Residue replacements in a nanobody against a LytTR family protein

The target is a LytTR family DNA-binding domain-containing protein from Nibrella.

Target sequence: MKIDATIIQIDHLTKILIAHIVMIEGDGNYSHLVTNTNHRHTSSTTLQKFALALPSFIRCHKHTIINPAYIVQINHPKKGLPGSLTLTLSTGALVEVSRRRAGETIQAVADTILYGQFLSDYPLVLLR

Starting nanobody, numbered sequentially along the chain: QVQLVESGGGLVQAGGSLRLSCAVSGRTDDIYMMGWFRQAPGKEREFVAGIILELDFTYVADSAKGRFTISRDNAKNSVYLQMDSLKPEDTALYYCAADESNNILLLLRPEKYDYWGQGTQVTVSS

All structures and binding effects described here are computed predictions, not measurements.

1. Q: The binder's D29 (CDR1) grazes target K79, while its N103 (CDR3) touches target Q73 and hydrogen-bonds to the I74 backbone. Does D29G with N103G improve, impair or maintain binding?

A: It likely maintains binding, and the starting design stays the parent. The pose shifts and G103 forms a backbone hydrogen bond with target H76, which may offset the lost contacts.

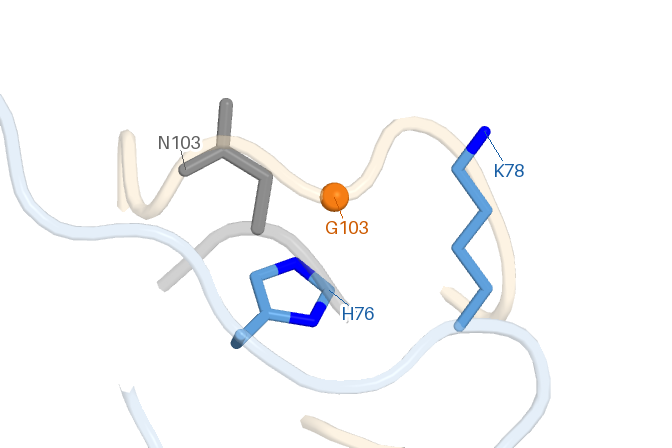
N103G near target H76 and K78, with the parent overlaid on the new pose, the old residue gray, the new orange and the target's blue. These views use one predicted model apiece and draw its polar contacts as dashes; the description keeps to bonds found in a majority of the models.

2. Q: The binder's E54 (CDR2) touches target H76 and K79, and its L105 (CDR3) nestles among target V72, Q73, I74, V109 and I113. With E54Q and L105R, does the binder become less sticky?

A: Yes, it is predicted to be less sticky, and no reliable pose emerges. Placing a charge in a largely hydrophobic patch may be costly in this parent.

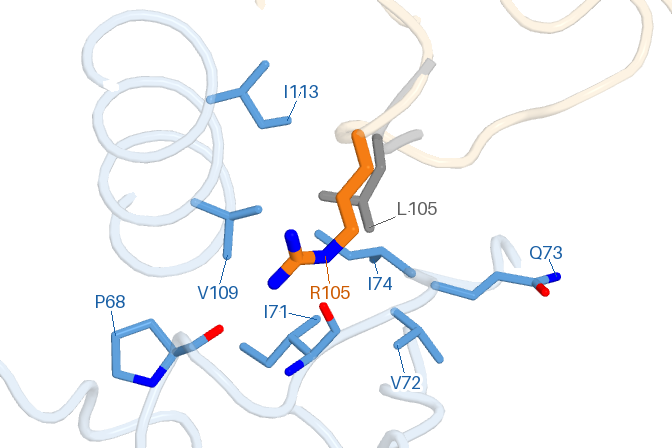
L105R, overlaid on the parent's pose, near target V72, I74, V109 and I113.

3. Q: The binder's I31 (CDR1) only brushes target K79. Does I31V, with L105I in the hydrophobic patch, weaken or strengthen the grip?

A: Neither: the predicted grip is essentially unchanged, and the parent stays. V31 makes no lasting contact, while I105 keeps most of leucine's partners, trading target I113 for L127. A similar aliphatic side chain apparently serves as well.

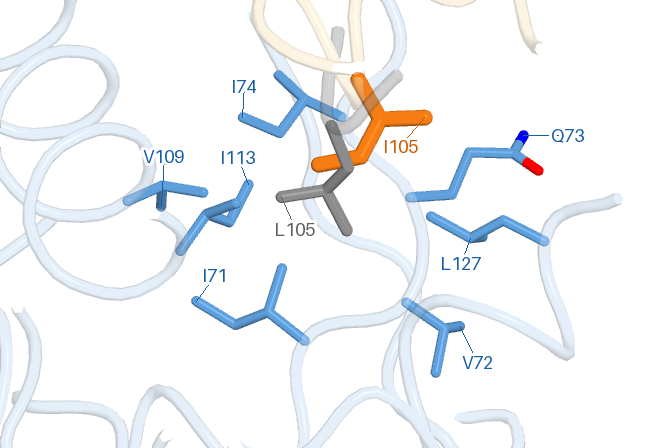
L105I among target V72, I74, V109, I113 and L127.

4. Q: The binder's T28 (CDR1) and N102 (CDR3) hydrogen-bond to target K79 and H76, respectively. Could T28G, D29S, N102D and L105Y cost it some grip?

A: Yes, the predicted grip loosens. The model cannot place this mutant with confidence, so crowding by tyrosine or the loss of asparagine's amide are only possible causes.

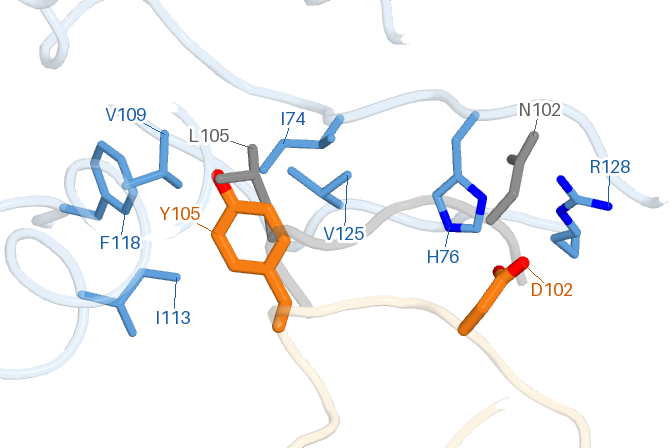
L105Y and N102D near target I74, H76, V109 and I113.

5. Q: The binder's Y32 (CDR1) rests against target H76 and K79, and its I52 (CDR2) against target I106. Do Y32D, I52M, N103L and L105M improve, impair or maintain binding?

A: They likely impair it, leaving the pose uncertain. Exchanging an aromatic ring for a short acid may sacrifice packing, but any of the four could contribute.

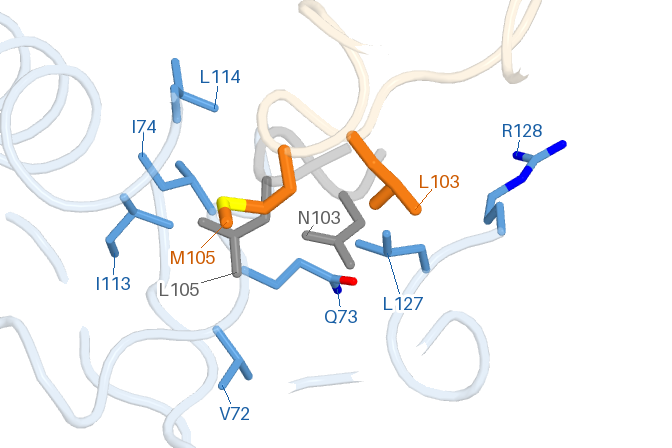
L105M and N103L near target V72, Q73, I74 and I113.

6. Q: Y32F removes the hydroxyl from the binder's ring beside target H76 and K79, and L105R puts a charge near target V109 and I113. Does this mutant become less sticky?

A: Yes, less sticky by prediction, with no dependable pose. The arginine it shares with mutant 2 is a plausible cause in these surroundings.

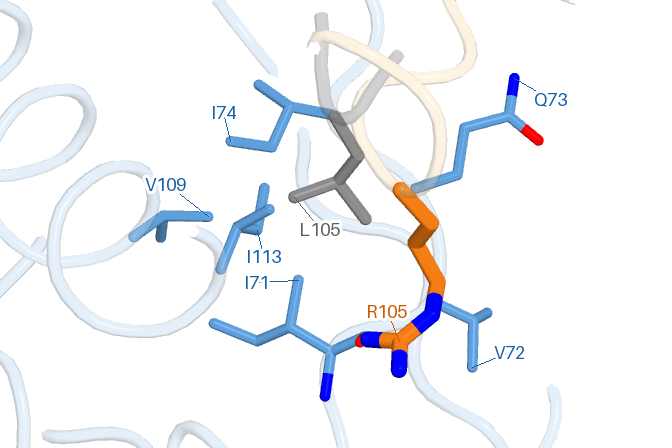
L105R, overlaid on the parent's pose, beside target I71, I74, V109 and I113.

7. Q: The binder's F57 (CDR2) lies against target I106 and Q107. In CDR3, its L108 meets target L114 and its R109 skims target Q117. Do T28H, F57L, L108V and R109H weaken or strengthen the grip?

A: They are predicted to weaken it. The new contacts are uncertain, but smaller side chains at 57 and 108 may cover the target helix less well.

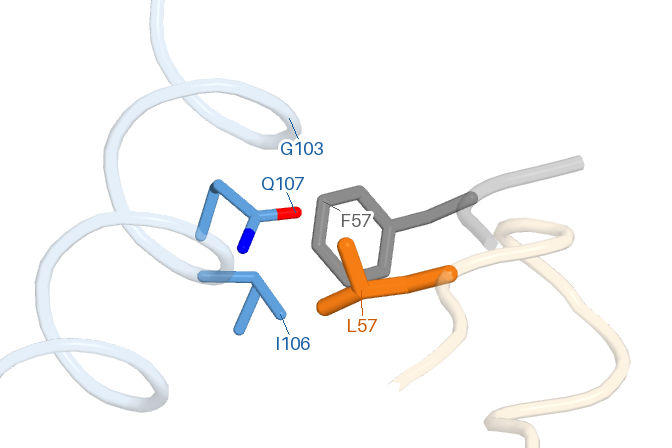
F57L beside target G103, I106 and Q107.

8. Q: Could F57Q and N102L, at the binder's contacts with the target helix and the H76 backbone, cost it some grip?

A: Yes, the computed grip loosens, and no clear pose remains. A polar group may suit target I106 poorly, and leucine's side chain cannot hydrogen-bond.

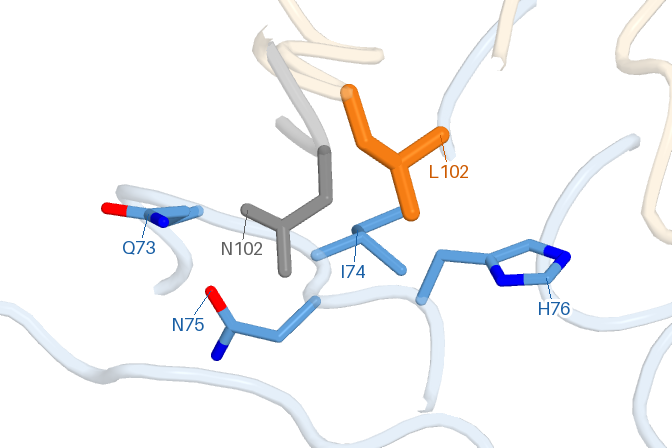
N102L, overlaid on the parent's pose, along target Q73, I74, N75 and H76.

9. Q: The binder's N103 bonds to the target's I74 backbone, and its L108 touches target L114. Does N103L with L108Y improve, impair or maintain binding?

A: It likely impairs binding. With no trustworthy pose, the lost amide and the bulkier, hydroxyl-bearing ring both remain suspects.

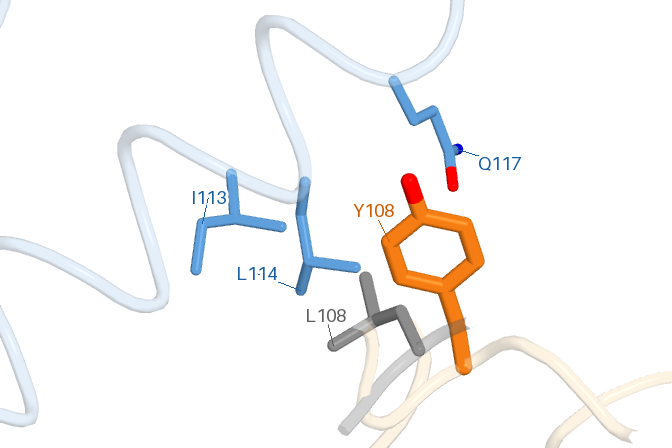
L108Y near target I113, L114 and Q117.

10. Q: T28V and N103L put hydrophobic residues where the binder hydrogen-bonds to target K79 and I74. Does it become less sticky?

A: Yes, it is expected to be less sticky, and its placement is unresolved. All three mutants with N103L fare worse while the one with glycine holds level, suggesting that leucine's bulk matters more than the missing amide.

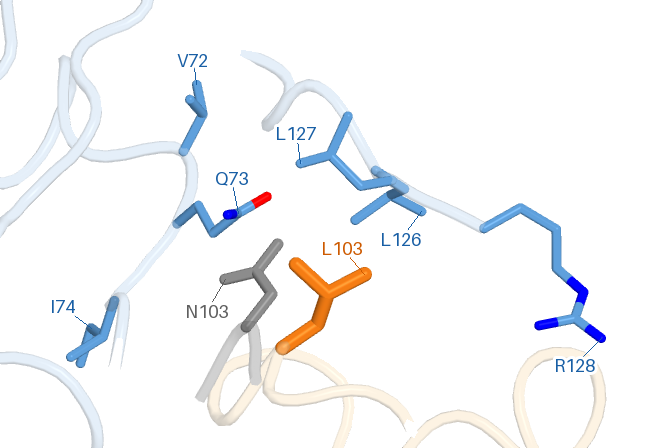
N103L near target V72, Q73, I74 and L127.

11. Q: The binder's I104 (CDR3) pairs backbones with target I74 and touches I74 and I106, while its L108 meets target L114. Do I104V and L108F weaken or strengthen the grip?

A: They strengthen the predicted grip greatly, and this mutant becomes the parent. V104 keeps the backbone bond and touches target I74 and H76, while F108 lies against target A110. A smaller residue at the strand and a broader one at the helix may seat the loop better, though neither is tested alone.

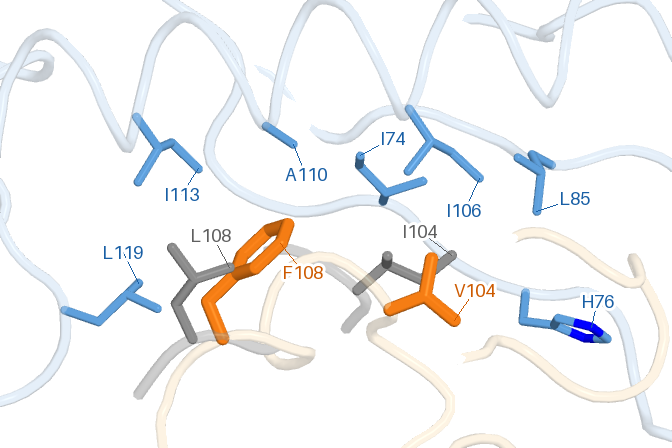
I104V and L108F with target I74, H76, I106 and A110.

12. Q: In this parent, I31 bonds through its backbone to target K79, and D99 (CDR3) has no stable target contact. Could I31W and D99L cost the binder some grip?

A: No, the modelled grip tightens, and this mutant becomes the parent. W31 keeps the backbone bond, and L99 still has no stable partner. The binder's V104 gains target I106 as its L105 loses target I113. These contacts do not explain the gain.

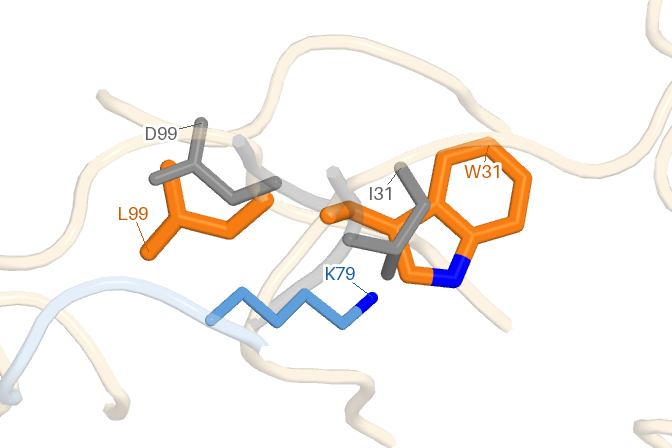
I31W and D99L, shown with target K79.

13. Q: The binder's F57 now touches target G103 and I106, and its Y59 (CDR2) lines target Q107, A110 and L114 while hydrogen-bonding to D111. In CDR3, its L105 meets target Q73, I74 and V109, and its L106 meets target L127. Do F57L, Y59L, L105H and L106F improve, impair or maintain binding?

A: They likely impair it severely, and no convincing pose is found. Stripping two aromatic rings from the helix contact, along with the hydroxyl available to target D111, may be responsible.

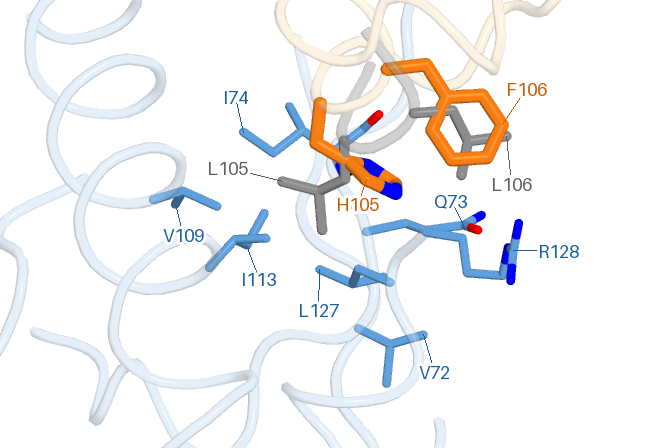
L105H and L106F near target Q73, I74, V109 and L127.

14. Q: The binder's D30 (CDR1) and K112 (CDR3) lightly touch target K79 and L127, respectively, while its N102 and L105 lie along the target strand. With D30Q, N102A, L105Y and K112Y, does it become less sticky?

A: Yes, it is predicted to be far less sticky, with no settled pose. Like mutant 4, it loses asparagine at 102 and gains tyrosine at 105, either of which could disturb the strand contact.

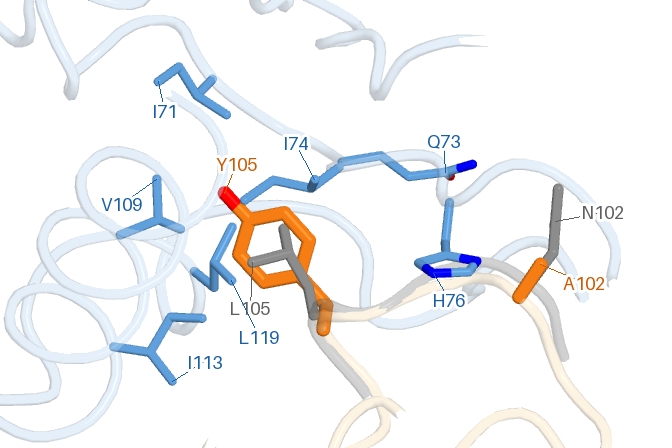
L105Y and N102A near target Q73, I74, H76 and V109.

15. Q: The parent's Y32 touches target H76 and K79 and bonds to the K79 backbone, and its L105 meets target Q73, I74 and V109. Do Y32F and L105R weaken or strengthen the grip here?

A: They weaken the predicted grip sharply. No pose is reliable, but a lost hydrogen bond and a poorly accommodated charge are plausible reasons.

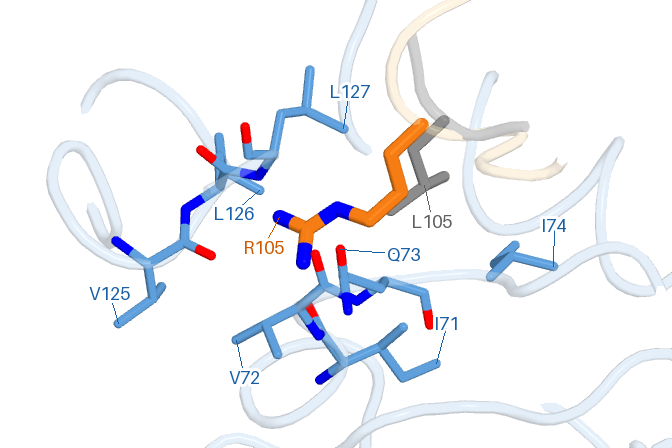
L105R, overlaid on the parent's pose, near target V72, Q73, I74 and L127.

16. Q: The binder's W31 bonds through its backbone to target K79, and its L106 rests against target L127. Could W31I and L106D, together with Y32F and L105R, cost it some grip?

A: No, the predicted grip tightens, and this mutant becomes the parent. In a shifted pose, R105 hydrogen-bonds to the backbones of target A69 and I71 and leans on I113. F32 touches target I74 and H76, the binder's framework D62 reaches target Y115, and I31 and D106 make no lasting contact. Only W31I and L106D separate this mutant from mutant 15, so one or both may permit a pose in which backbone carbonyls satisfy the arginine.

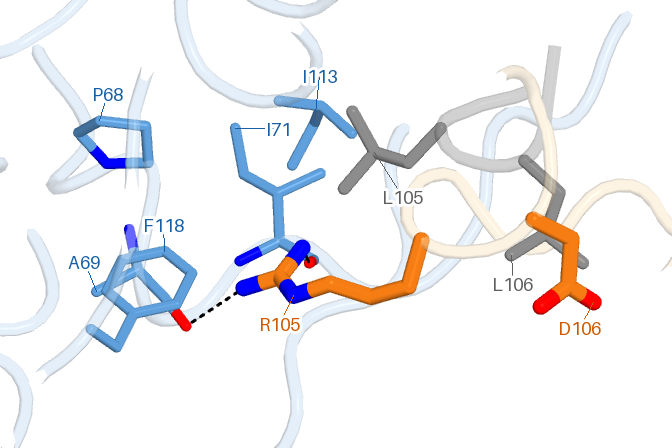
L105R and L106D near target A69, I71 and I113, with the previous parent overlaid on the new pose.

17. Q: The parent's E54 touches target H76, and its N102 now hydrogen-bonds to target Q73, N75 and the I74 backbone. Does E54Y with N102T improve, impair or maintain binding?

A: It likely impairs binding. Y54 reaches target H76, P77 and L85, but the binder's L55 loses H76 and L85. T102 keeps the Q73 bond and the backbone pairing with I74, but loses the other bonds to I74 and N75. Tyrosine may merely displace its neighbour, while threonine seems unable to reproduce the amide's network.

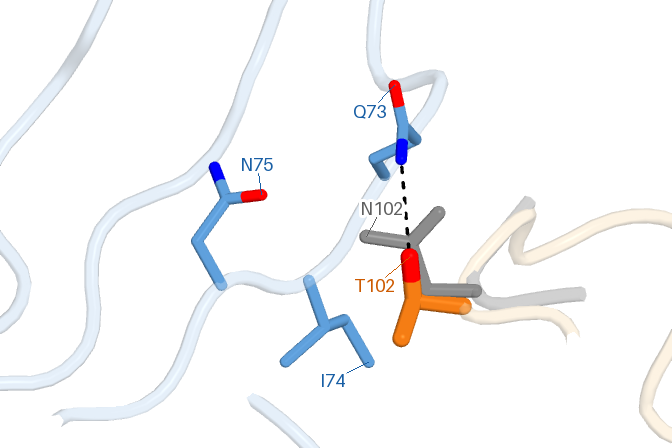
N102T beside target Q73, I74 and N75.

The best design overall is mutant 16, which carries Y32F, D99L, I104V, L105R, L106D and L108F and is predicted to bind far better than the start.

Its sequence: QVQLVESGGGLVQAGGSLRLSCAVSGRTDDIFMMGWFRQAPGKEREFVAGIILELDFTYVADSAKGRFTISRDNAKNSVYLQMDSLKPEDTALYYCAALESNNVRDLFRPEKYDYWGQGTQVTVSS

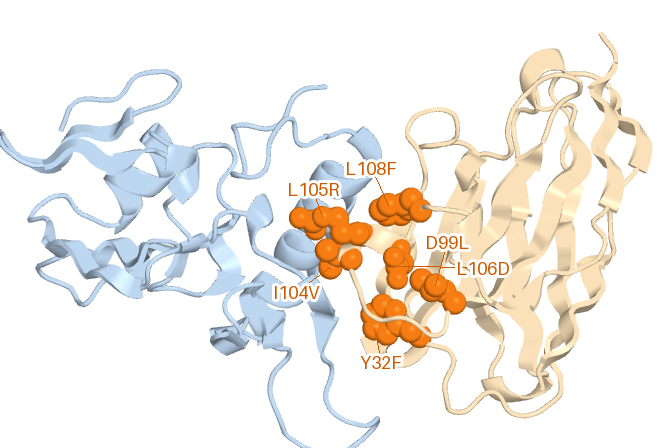
The final complex, with the target pale blue, the binder pale orange and the side chains that differ from the start as orange spheres.

The predictions favor a binder whose CDR3 pairs with the target strand from V72 to N75. Asparagine at binder position 102 supplies a hydrogen-bond network, and a compact valine at 104 fits between strand and helix. Along the target helix from I106 to L114, they favor the aromatic binder residues F57, Y59 and F108, with Y59 bonding to target D111. The binder's F32, E54 and L55 surround target H76.

Binder position 105 depends on context. Leucine or isoleucine suits the original pose, while arginine is favored only in the shifted pose reached with its accompanying replacements. The predictions argue against replacing N102, removing the rings at 57 and 59, or introducing leucine at 103 or tyrosine at 105, although each warning rests on mutants with more than one replacement.